# Nanobody swaps against an HPt domain-containing protein

The target was an HPt domain-containing protein from unclassified Betaproteobacteria.

Target sequence: MIILHCYRSHRMPEAFETVVVPRELETLIPAFLANRGKELDALRAALAAANFTQLREIGHRMKGVGASYGFTRISSIGAQIESAARSLDRVALAGQIEAYAGHLRSVRVVYG

Starting nanobody, numbered sequentially along the chain: EVQLVESGGGLVQAGGSLRLSCVASGIIVSLTPLAWYRQPPGNERDWVATIILSWTNYADSVKGRFTVSRDNAKNTLYLQMNSLEPEDTATYYCWDIKRDIWGQGTLVTVSS

Backbone model:
């Protein structure tokens, strides 16, 4: 990996965001994360439809589900989505939905 | 069909203690991801505590003061609240996380 390869489409590692989850929850995490993917799809659809009520409701649920499983970044993004939906702030909503997509791609679960 | 019924709320002096109950039917409390939420007057519902199998987690504002537990024989979830402060005044709800089912709530008022 020399100078020429460093800045050509070489994939730099994205910063992973590690979430430590109690080992007894290990069997629940795959479904939890799969449901977050469906949730992201619902957020994108709701934004495209300008359905701010649905966006607020999903954001509120994300806040709760994230906190409940110890995924603090999901909870934080949910709170921001809820707030932005209440304000009808489409730019903030789009930004937070893309932050959620990024987080789901970069999250790394460690069991301890 | 799933039902959650909260009870045990009331008026209590600051520094006091109270134990809330959430009696469940249609689910098995020991096997169900459950949470306590509270809604202060005029505000959103805020997460308080979660219990999933043997794992518990608490909001920072209640850590060390609140304890979640359950009685499997009575199919009941408890929230023990100690060292109560006026900002703990809220309607408290239990929540079935996976089914998105809420109880009707029980009011806790903490006076100074």
């Amino acid at each position: 990996m020399i100078i020429l390869h460093c800045y050509r489409s070489h994939r730099m590692p994205e910063a992973f965001e590690t979430v430590v989850v109690p080992r007894e929850l290990e069997t629940l995490i795959p479904a939890f994360l799969a449901n977050r993917g469906k949730e992201l799809d619902a957020l994108r659809a709701a934004l495209a439809a300008a359905n701010f009520t649905q966006l607020r409701e999903i954001g509120h649920r994300m806040k709760g589900v994230g906190a409940s499983y110890g995924f603090t970044r999901i909870s934080s993004i949910g709170a921001q989505i809820e707030s932005a939906a209440r304000s009808l702030d489409r730019v903030a909503l789009a930004g937070q939905i893309e932050a959620y997509a990024g987080h789901l791609r970069s999250v790394r679960v460690v069991y301890g | 069909e799933v039902q959650l019924v909260e009870s045990g709320g009331g008026l209590v002096q600051a520094g006091g203690s109270l134990r809330l109950s959430c009696v469940a039917s249609g689910i098995i409390v020991s096997l169900t991801p459950l949470a306590w939420y509270r809604q202060p007057p005029g505000n959103e519902r805020d997460w308080v505590a979660t219990i999933i199998l043997s794992w518990t987690n608490y909001a920072d504002s209640v850590k060390g003061r609140f304890t979640v537990s359950r009685d499997n024989a009575k199919n009941t979830l408890y929230l023990q609240m100690n060292s109560l402060e006026p900002e703990d005044t809220a309607t408290y709800y239990c929540w079935d996380i996976k089914r998105d089912i809420w109880g009707q709530g029980t009011l806790v008022t903490v006076s100074s």

All structures and outcomes here came from computational prediction, and none was measured at the bench.

## Candidate 1: Ala35 to Gly, Thr50 to Ile, Asn57 to Arg

Predicted binding after these swaps was reduced relative to the starting design, which remained the reference. The variant had no reliable pose. Binder Thr50, in CDR2, had hydrogen-bonded to target Ser68, which isoleucine's side chain cannot do, while Ala35 and Asn57 had only grazed the target. Losing that hydroxyl was one possible cause.

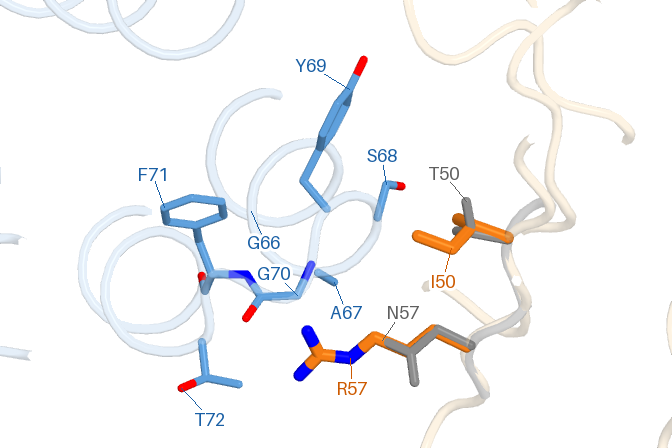
Asn57 to Arg and Thr50 to Ile overlaid on the earlier pose near target Ala67, Ser68 and Gly70, with old side chains gray, new ones orange and target residues blue. The close-ups each come from a single predicted structure, whose polar contacts are dashed; a bond that most other predictions lack is treated as absent in the text.

## Candidate 2: Pro33 to Thr, Trp55 to Tyr

In this variant, the modelled interaction was strengthened, and it became the reference. In CDR1, Thr33 brushed target Tyr69 as proline had. In CDR2, the smaller Tyr55 ring kept tryptophan's packing on target Pro22 and Leu25 but not on Ser68 or Tyr69. Framework Trp47 gained a hydrogen bond to target Ser68, which may have helped, though neither swap was tested alone.

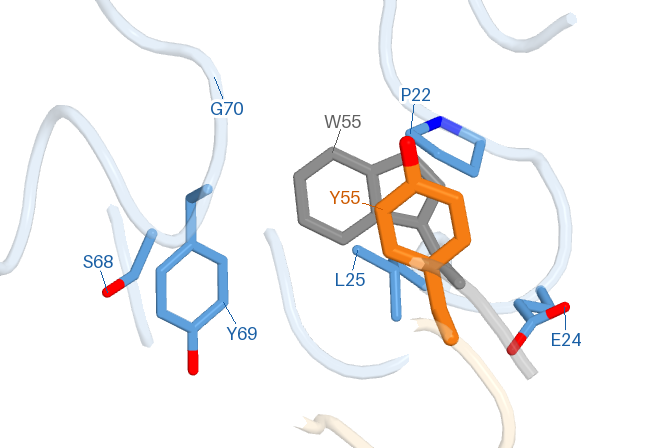
Trp55 to Tyr beside target Pro22, Leu25, Ser68 and Tyr69.

## Candidate 3: Asn57 to Tyr, Ile97 to Gln

The predicted grip loosened sharply, and no dependable pose emerged. Binder Asn57 had hydrogen-bonded to the backbone of target Ala67, and Ile97 had lightly touched target Val65 and Ser68. Either a bulky ring at 57 or a polar amide beside the valine could have been responsible.

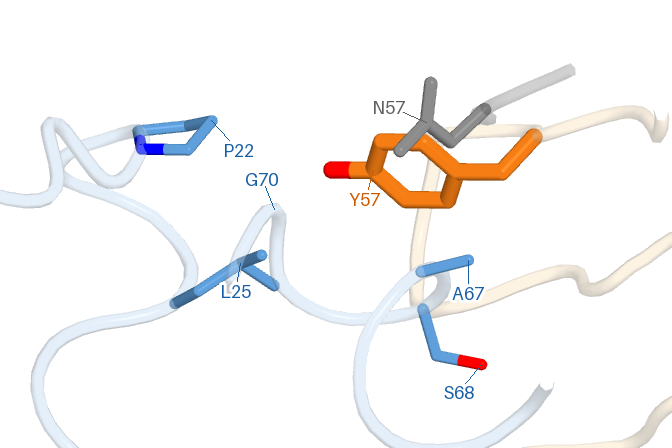
Asn57 to Tyr near target Ala67, Ser68 and Gly70.

## Candidate 4: Ile97 to Leu

This variant was expected to bind more avidly than the reference, and replaced it. Where isoleucine had only grazed the target, CDR3 Leu97 packed against target Val65. Leucine branches farther from the backbone, which probably let it reach this hydrophobic partner. The gain came despite binder Trp47 losing its packing on target Ser68.

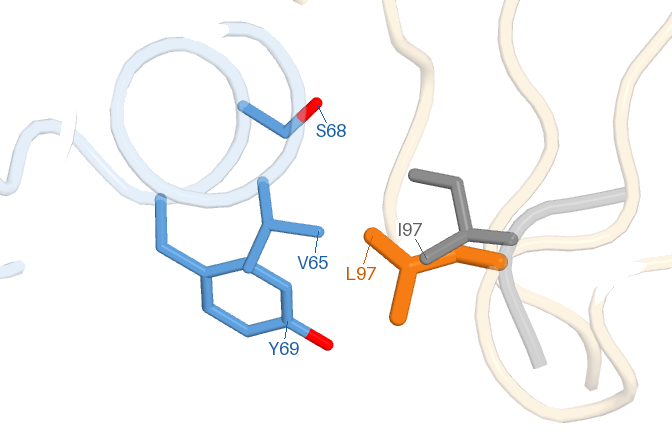
Ile97 to Leu beside target Val65, Ser68 and Tyr69.

## Candidate 5: Thr50 to Ser, Leu53 to Arg, Asp100 to Arg

Together these swaps gave a predicted improvement in binding and were carried forward. Binder Ser50 kept the hydrogen bond to target Ser68. Leu53 had packed only on target Leu28, whereas Arg53 packed on Leu25 too and hydrogen-bonded to Thr27 and the Glu24 backbone. The backbones of binder Ser54 and Tyr55 also gained bonds to target Glu24.

In CDR3, Arg100 still packed on target Arg61 but traded a salt bridge for a like-charge pairing. The richer CDR2 network plausibly outweighed this, although no swap was isolated.

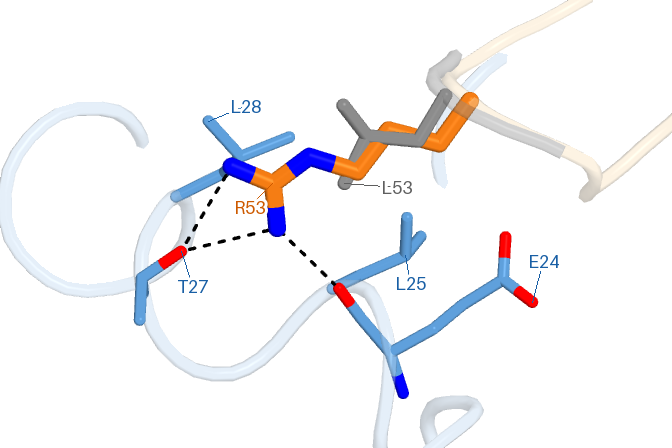
Leu53 to Arg among target Glu24, Leu25, Thr27 and Leu28.

## Candidate 6: Arg53 to Lys, Tyr55 to Phe, Asn57 to Tyr

These swaps left the computed hold far looser, and the pose shifted. Binder Lys53 left arginine's site for target Pro22 and Gly112, Phe55 made no lasting contact, and Tyr57 lay against target Thr72 instead of bonding to Ala67. Lysine and phenylalanine look conservative, but both offer fewer hydrogen-bonding groups than the residues they replaced.

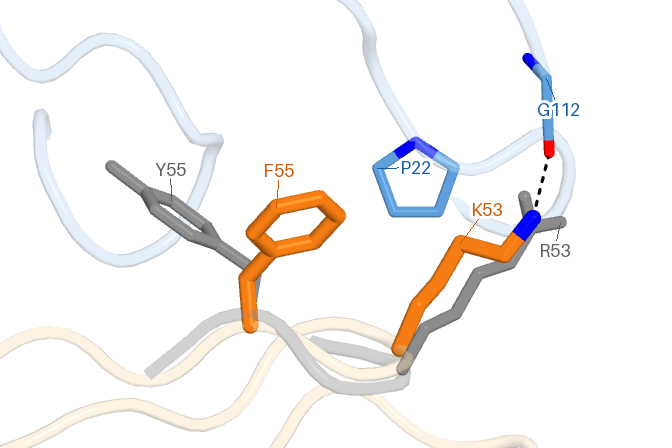
Arg53 to Lys and Tyr55 to Phe with target Pro22 and Gly112, the old binder overlaid on the new pose.

## Candidate 7: Thr33 to Ala

Predicted binding after this swap was greatly reduced, with no trustworthy pose. Binder Thr33 had only skimmed target Tyr69, so the contacts did not explain the loss.

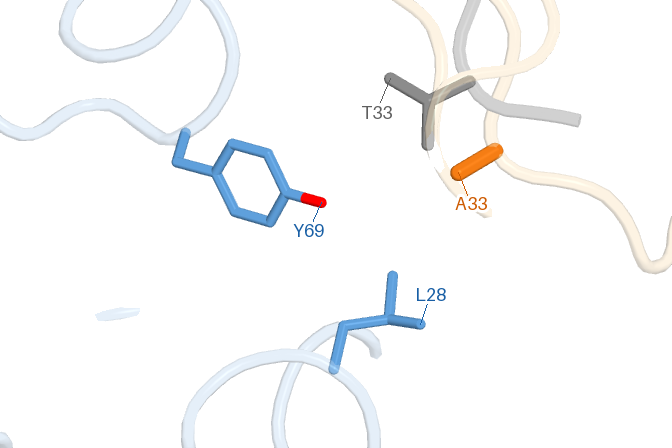
Thr33 to Ala near target Leu28 and Tyr69.

## Candidate 8: Ile28 to Thr, Thr33 to Ala, Asn57 to Arg

In this variant, the modelled interaction was strengthened, making it the reference. Binder position 28 had no stable contact before or after, and Ala33 still skimmed target Tyr69. Arg57 kept the bond to the target's Ala67 backbone and added packing on Gly70, a possible source of the gain. Ala33 had fared badly alone and Arg57 had appeared in the weaker candidate 1, so their effects apparently depended on the surrounding sequence.

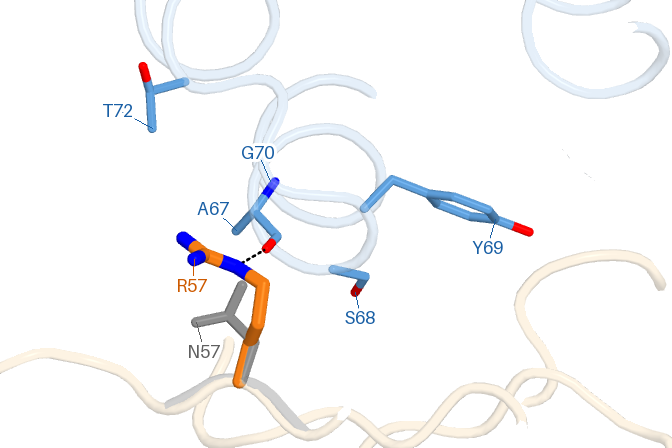
Asn57 to Arg beside target Ala67 and Gly70.

## Candidate 9: Ile52 to Trp

The predicted grip loosened greatly. Binder Ile52, in CDR2, had nestled against target Leu25, Ser68 and Tyr69. Trp52 packed on target Pro22 instead, in a shifted pose that lacked the bond from binder Trp47 to target Ser68. The indole was probably too large for isoleucine's site.

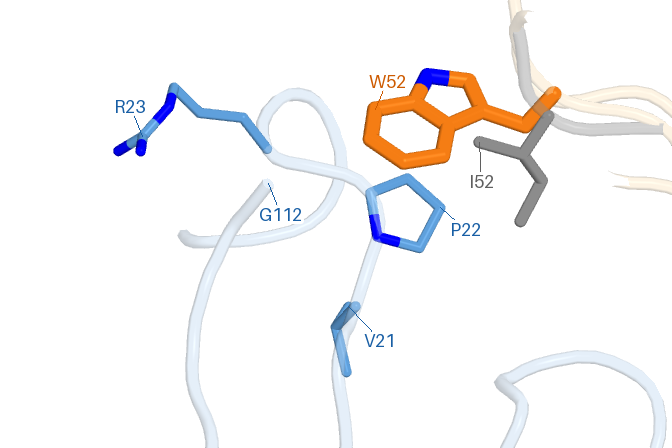
Ile52 to Trp near target Pro22, the old binder overlaid on the new pose.

## Candidate 10: Ser54 to Tyr, Arg57 to Leu

This variant was expected to bind much less avidly than the reference, and its placement was uncertain. Binder Ser54 had bonded to target Glu24 through both backbone and hydroxyl, and Arg57 to the Ala67 backbone. Tyrosine may not have fitted serine's space, and leucine's side chain cannot hydrogen-bond.

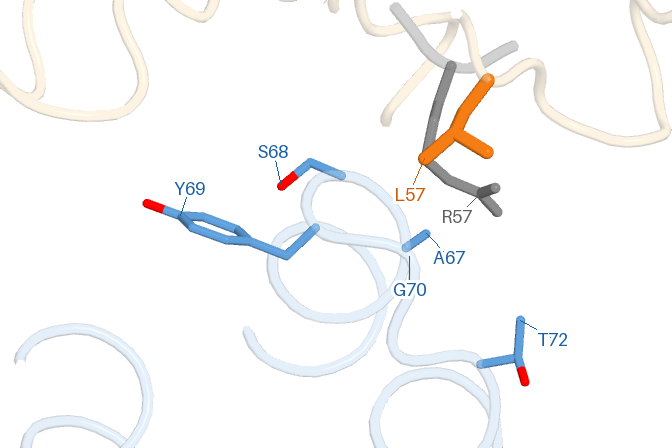
Arg57 to Leu near target Ala67 and Gly70.

## Candidate 11: Ser50 to Phe, Ser54 to Ala, Arg57 to Lys

The predicted result was a large loss of binding, without a credible pose. The binder gave up the hydroxyls that had bonded to target Ser68 and Glu24, along with the arginine lying on target Gly70. Crowding by Phe50 was also possible, but these effects could not be separated.

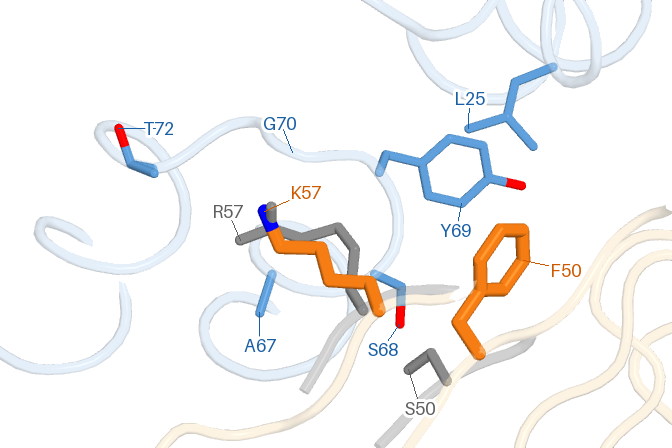
Arg57 to Lys and Ser50 to Phe near target Ala67, Ser68 and Gly70.

## Candidate 12: Ser54 to Ile, Tyr55 to Asn, Arg100 to His

These swaps left the computed hold looser. Binder Ile54 packed on target Glu24 without serine's hydrogen bonds. Asn55 kept its backbone bond to Glu24 and its contact with target Leu25, but lost the ring's packing on Pro22 and Tyr69. His100 stayed against target Arg61 without the like-charge pairing, while Leu97 came off target Val65. Any electrostatic relief seemed too small to cover the losses.

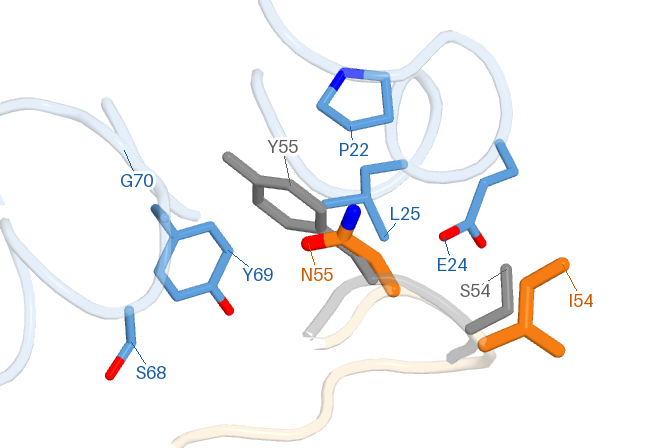
Tyr55 to Asn and Ser54 to Ile beside target Pro22, Glu24, Leu25 and Tyr69.

## Candidate 13: Ser54 to Gly, Arg57 to Asn, Arg100 to Leu

Predicted binding after these swaps was reduced. Binder Gly54 kept only the backbone bond to target Glu24. Asn57 bonded to the backbone of target Ala67 and Ser68 but no longer covered Gly70. Leu100 lost touch with target Arg61, and Arg53 with target Leu25. The thinner packing and missing hydroxyl probably both contributed.

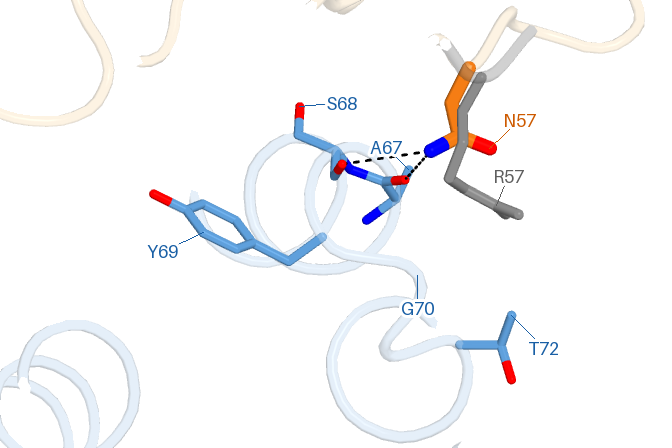
Arg57 to Asn beside target Ala67, Ser68 and Gly70.

## Candidate 14: Ile52 to Arg, Tyr55 to Phe

In this variant, the modelled interaction was severely weakened, and no reliable pose was found. Both original binder residues had packed on target Leu25 and Tyr69. Arg52 brought a long, charged side chain to that largely hydrophobic patch, a plausible mismatch, though the loss of the Tyr55 hydroxyl could also have mattered.

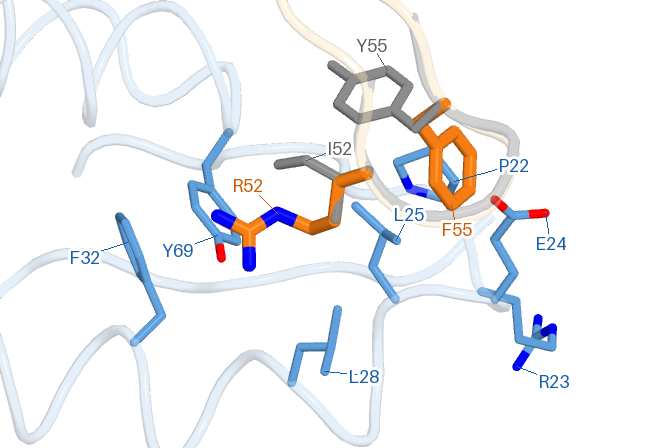
Tyr55 to Phe and Ile52 to Arg overlaid on the earlier pose near target Pro22, Leu25 and Tyr69.

## Candidate 15: Ile52 to Ser, Arg53 to Met, Arg100 to Leu

The predicted grip loosened markedly, leaving the pose unresolved. Binder Ser52 offered little to replace isoleucine's packing, and Met53 lacked arginine's donors for target Thr27 and the Glu24 backbone. The arginine that had rested on target Arg61 was also gone. Any of these could have contributed.

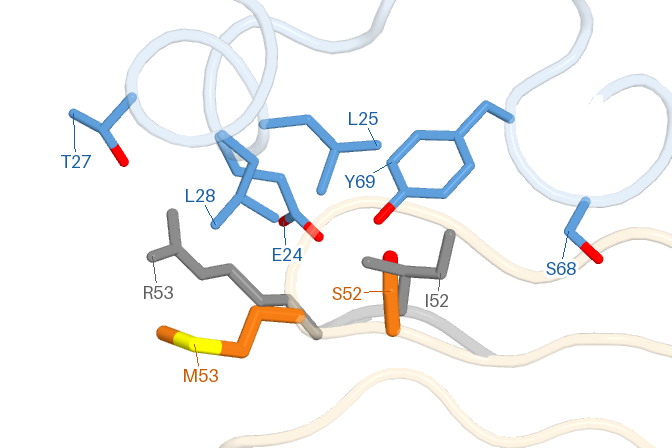
Ile52 to Ser and Arg53 to Met overlaid on the earlier pose near target Glu24, Leu25, Thr27 and Tyr69.

## Candidate 16: Ser50 to Gln

This variant was expected to bind far less avidly than the reference, and had no dependable pose. Binder Ser50 had both packed on and hydrogen-bonded to target Ser68. Glutamine can also hydrogen-bond, so its greater length was the likelier problem.

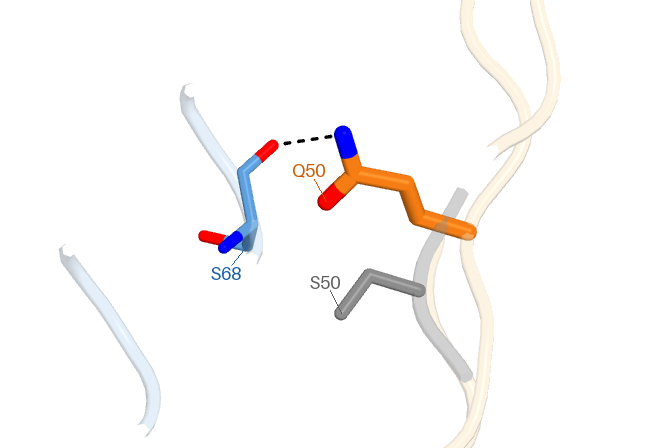
Ser50 to Gln beside target Ser68.

## Candidate 17: Ser50 to Gln, Ile52 to Met, Arg57 to Met

The predicted result was a large loss of binding, in a shifted pose. Binder Gln50 did bond to target Ser68, but Met52 moved from Ser68 and Tyr69 toward Pro22 and Glu24, keeping Leu25. Met57 touched target Ser68 instead of Ala67 and Gly70. Binder Trp47 and Arg53 lost their bonds to target Ser68 and Glu24, respectively, suggesting that the new contacts came at the expense of the wider fit.

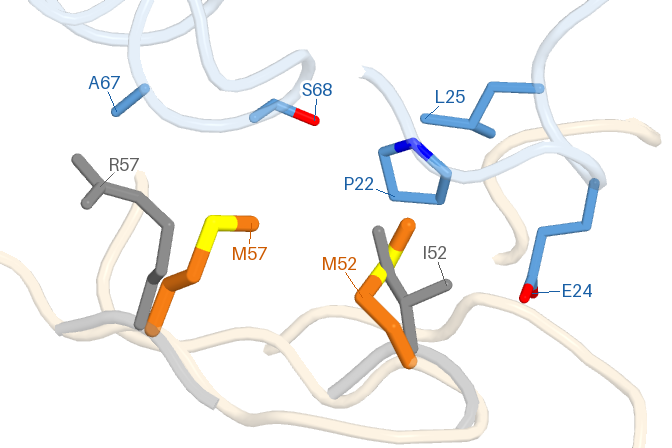
Ile52 to Met and Arg57 to Met near target Pro22, Glu24, Leu25 and Ser68, the old binder overlaid on the new pose.

## Candidate 18: Arg53 to His, Arg57 to Asn, Arg100 to Ser

These swaps left the computed hold looser. Binder His53 kept contact with target Glu24 and Leu25 but no longer reached Thr27 or Leu28. Asn57 retained the Ala67 bond without covering target Gly70, and Ser100 fell away from target Arg61. New packing by binder Tyr55 and Trp95 apparently did not offset the shorter side chains.

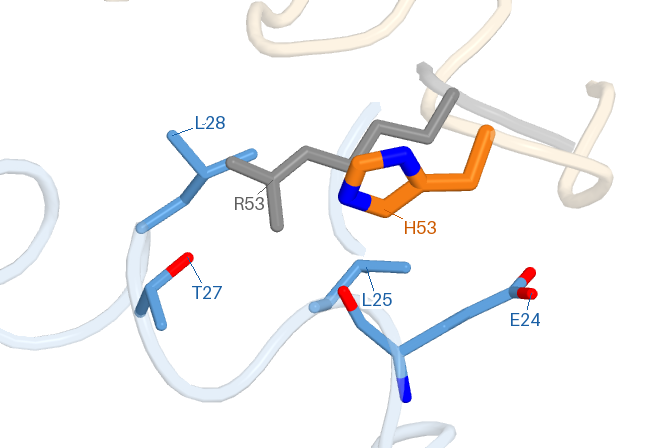
Arg53 to His among target Glu24, Leu25, Thr27 and Leu28.

## Candidate 19: Arg53 to Gly, Tyr55 to Leu

Predicted binding after these swaps was greatly reduced. Binder Gly53 and Leu55 only grazed the region around target Glu24 and Leu25, where their predecessors had packed and hydrogen-bonded. Binder Ala33 gained packing on target Tyr69, but Arg100 came off target Arg61. Stripping so much from CDR2 probably explained the decline.

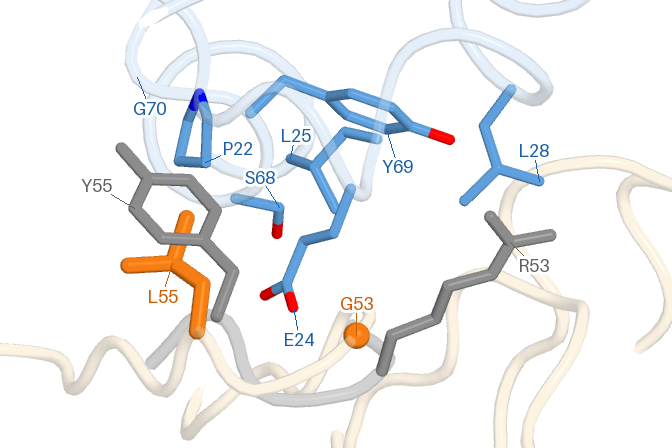
Tyr55 to Leu and Arg53 to Gly near target Pro22, Glu24, Leu25 and Leu28.

## What the predictions favored

Candidate 8 was the best design, with a confidently modelled interface and predicted binding far better than at the start. It carried Thr28, Ala33, Ser50, Arg53, Tyr55, Arg57, Leu97 and Arg100.

Final sequence: EVQLVESGGGLVQAGGSLRLSCVASGITVSLTALAWYRQPPGNERDWVASIIRSYTRYADSVKGRFTVSRDNAKNTLYLQMNSLEPEDTATYYCWDLKRRIWGQGTLVTVSS

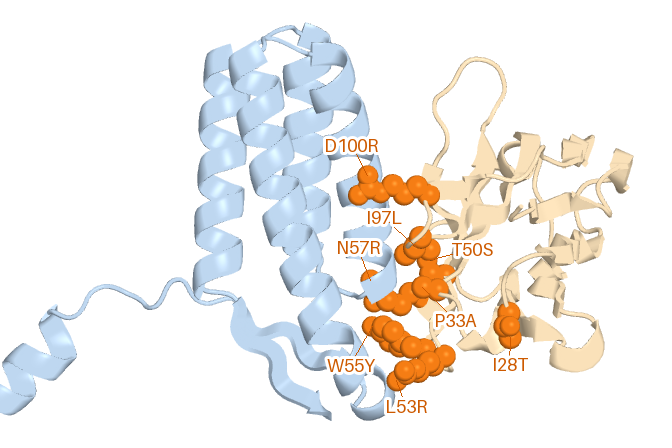
The final complex, with the target pale blue, the binder pale orange and side chains that differ from the start as orange spheres.

CDR2 carried most of the interface. The predictions favored a small hydroxyl at binder position 50 for target Ser68, and isoleucine at 52 against target Leu25 and Tyr69. They favored Arg53 for its packing and hydrogen bonds along target Glu24 to Leu28, Ser54 for target Glu24, and a tyrosine ring at 55 over target Pro22 and Leu25. Arg57 suited target Ala67 and Gly70, though only Ser50 and Ile52 among these positions were probed singly.

Outside CDR2, leucine was preferred to isoleucine at 97, against target Val65. Framework Trp47 lay on target Gly64 and Ala67 and bonded to Ser68, Glu44 formed a salt bridge with target Arg56, and the Arg45 backbone bonded to target His60. Arg100 was tolerated beside target Arg61 despite the shared charge, without being shown to help.

The predictions argued most directly against enlarging positions 50 and 52. Combinations that removed Arg53, the Ser54 hydroxyl or Tyr55 also fared worse, and Ala33 showed that a swap's effect could depend on its companions.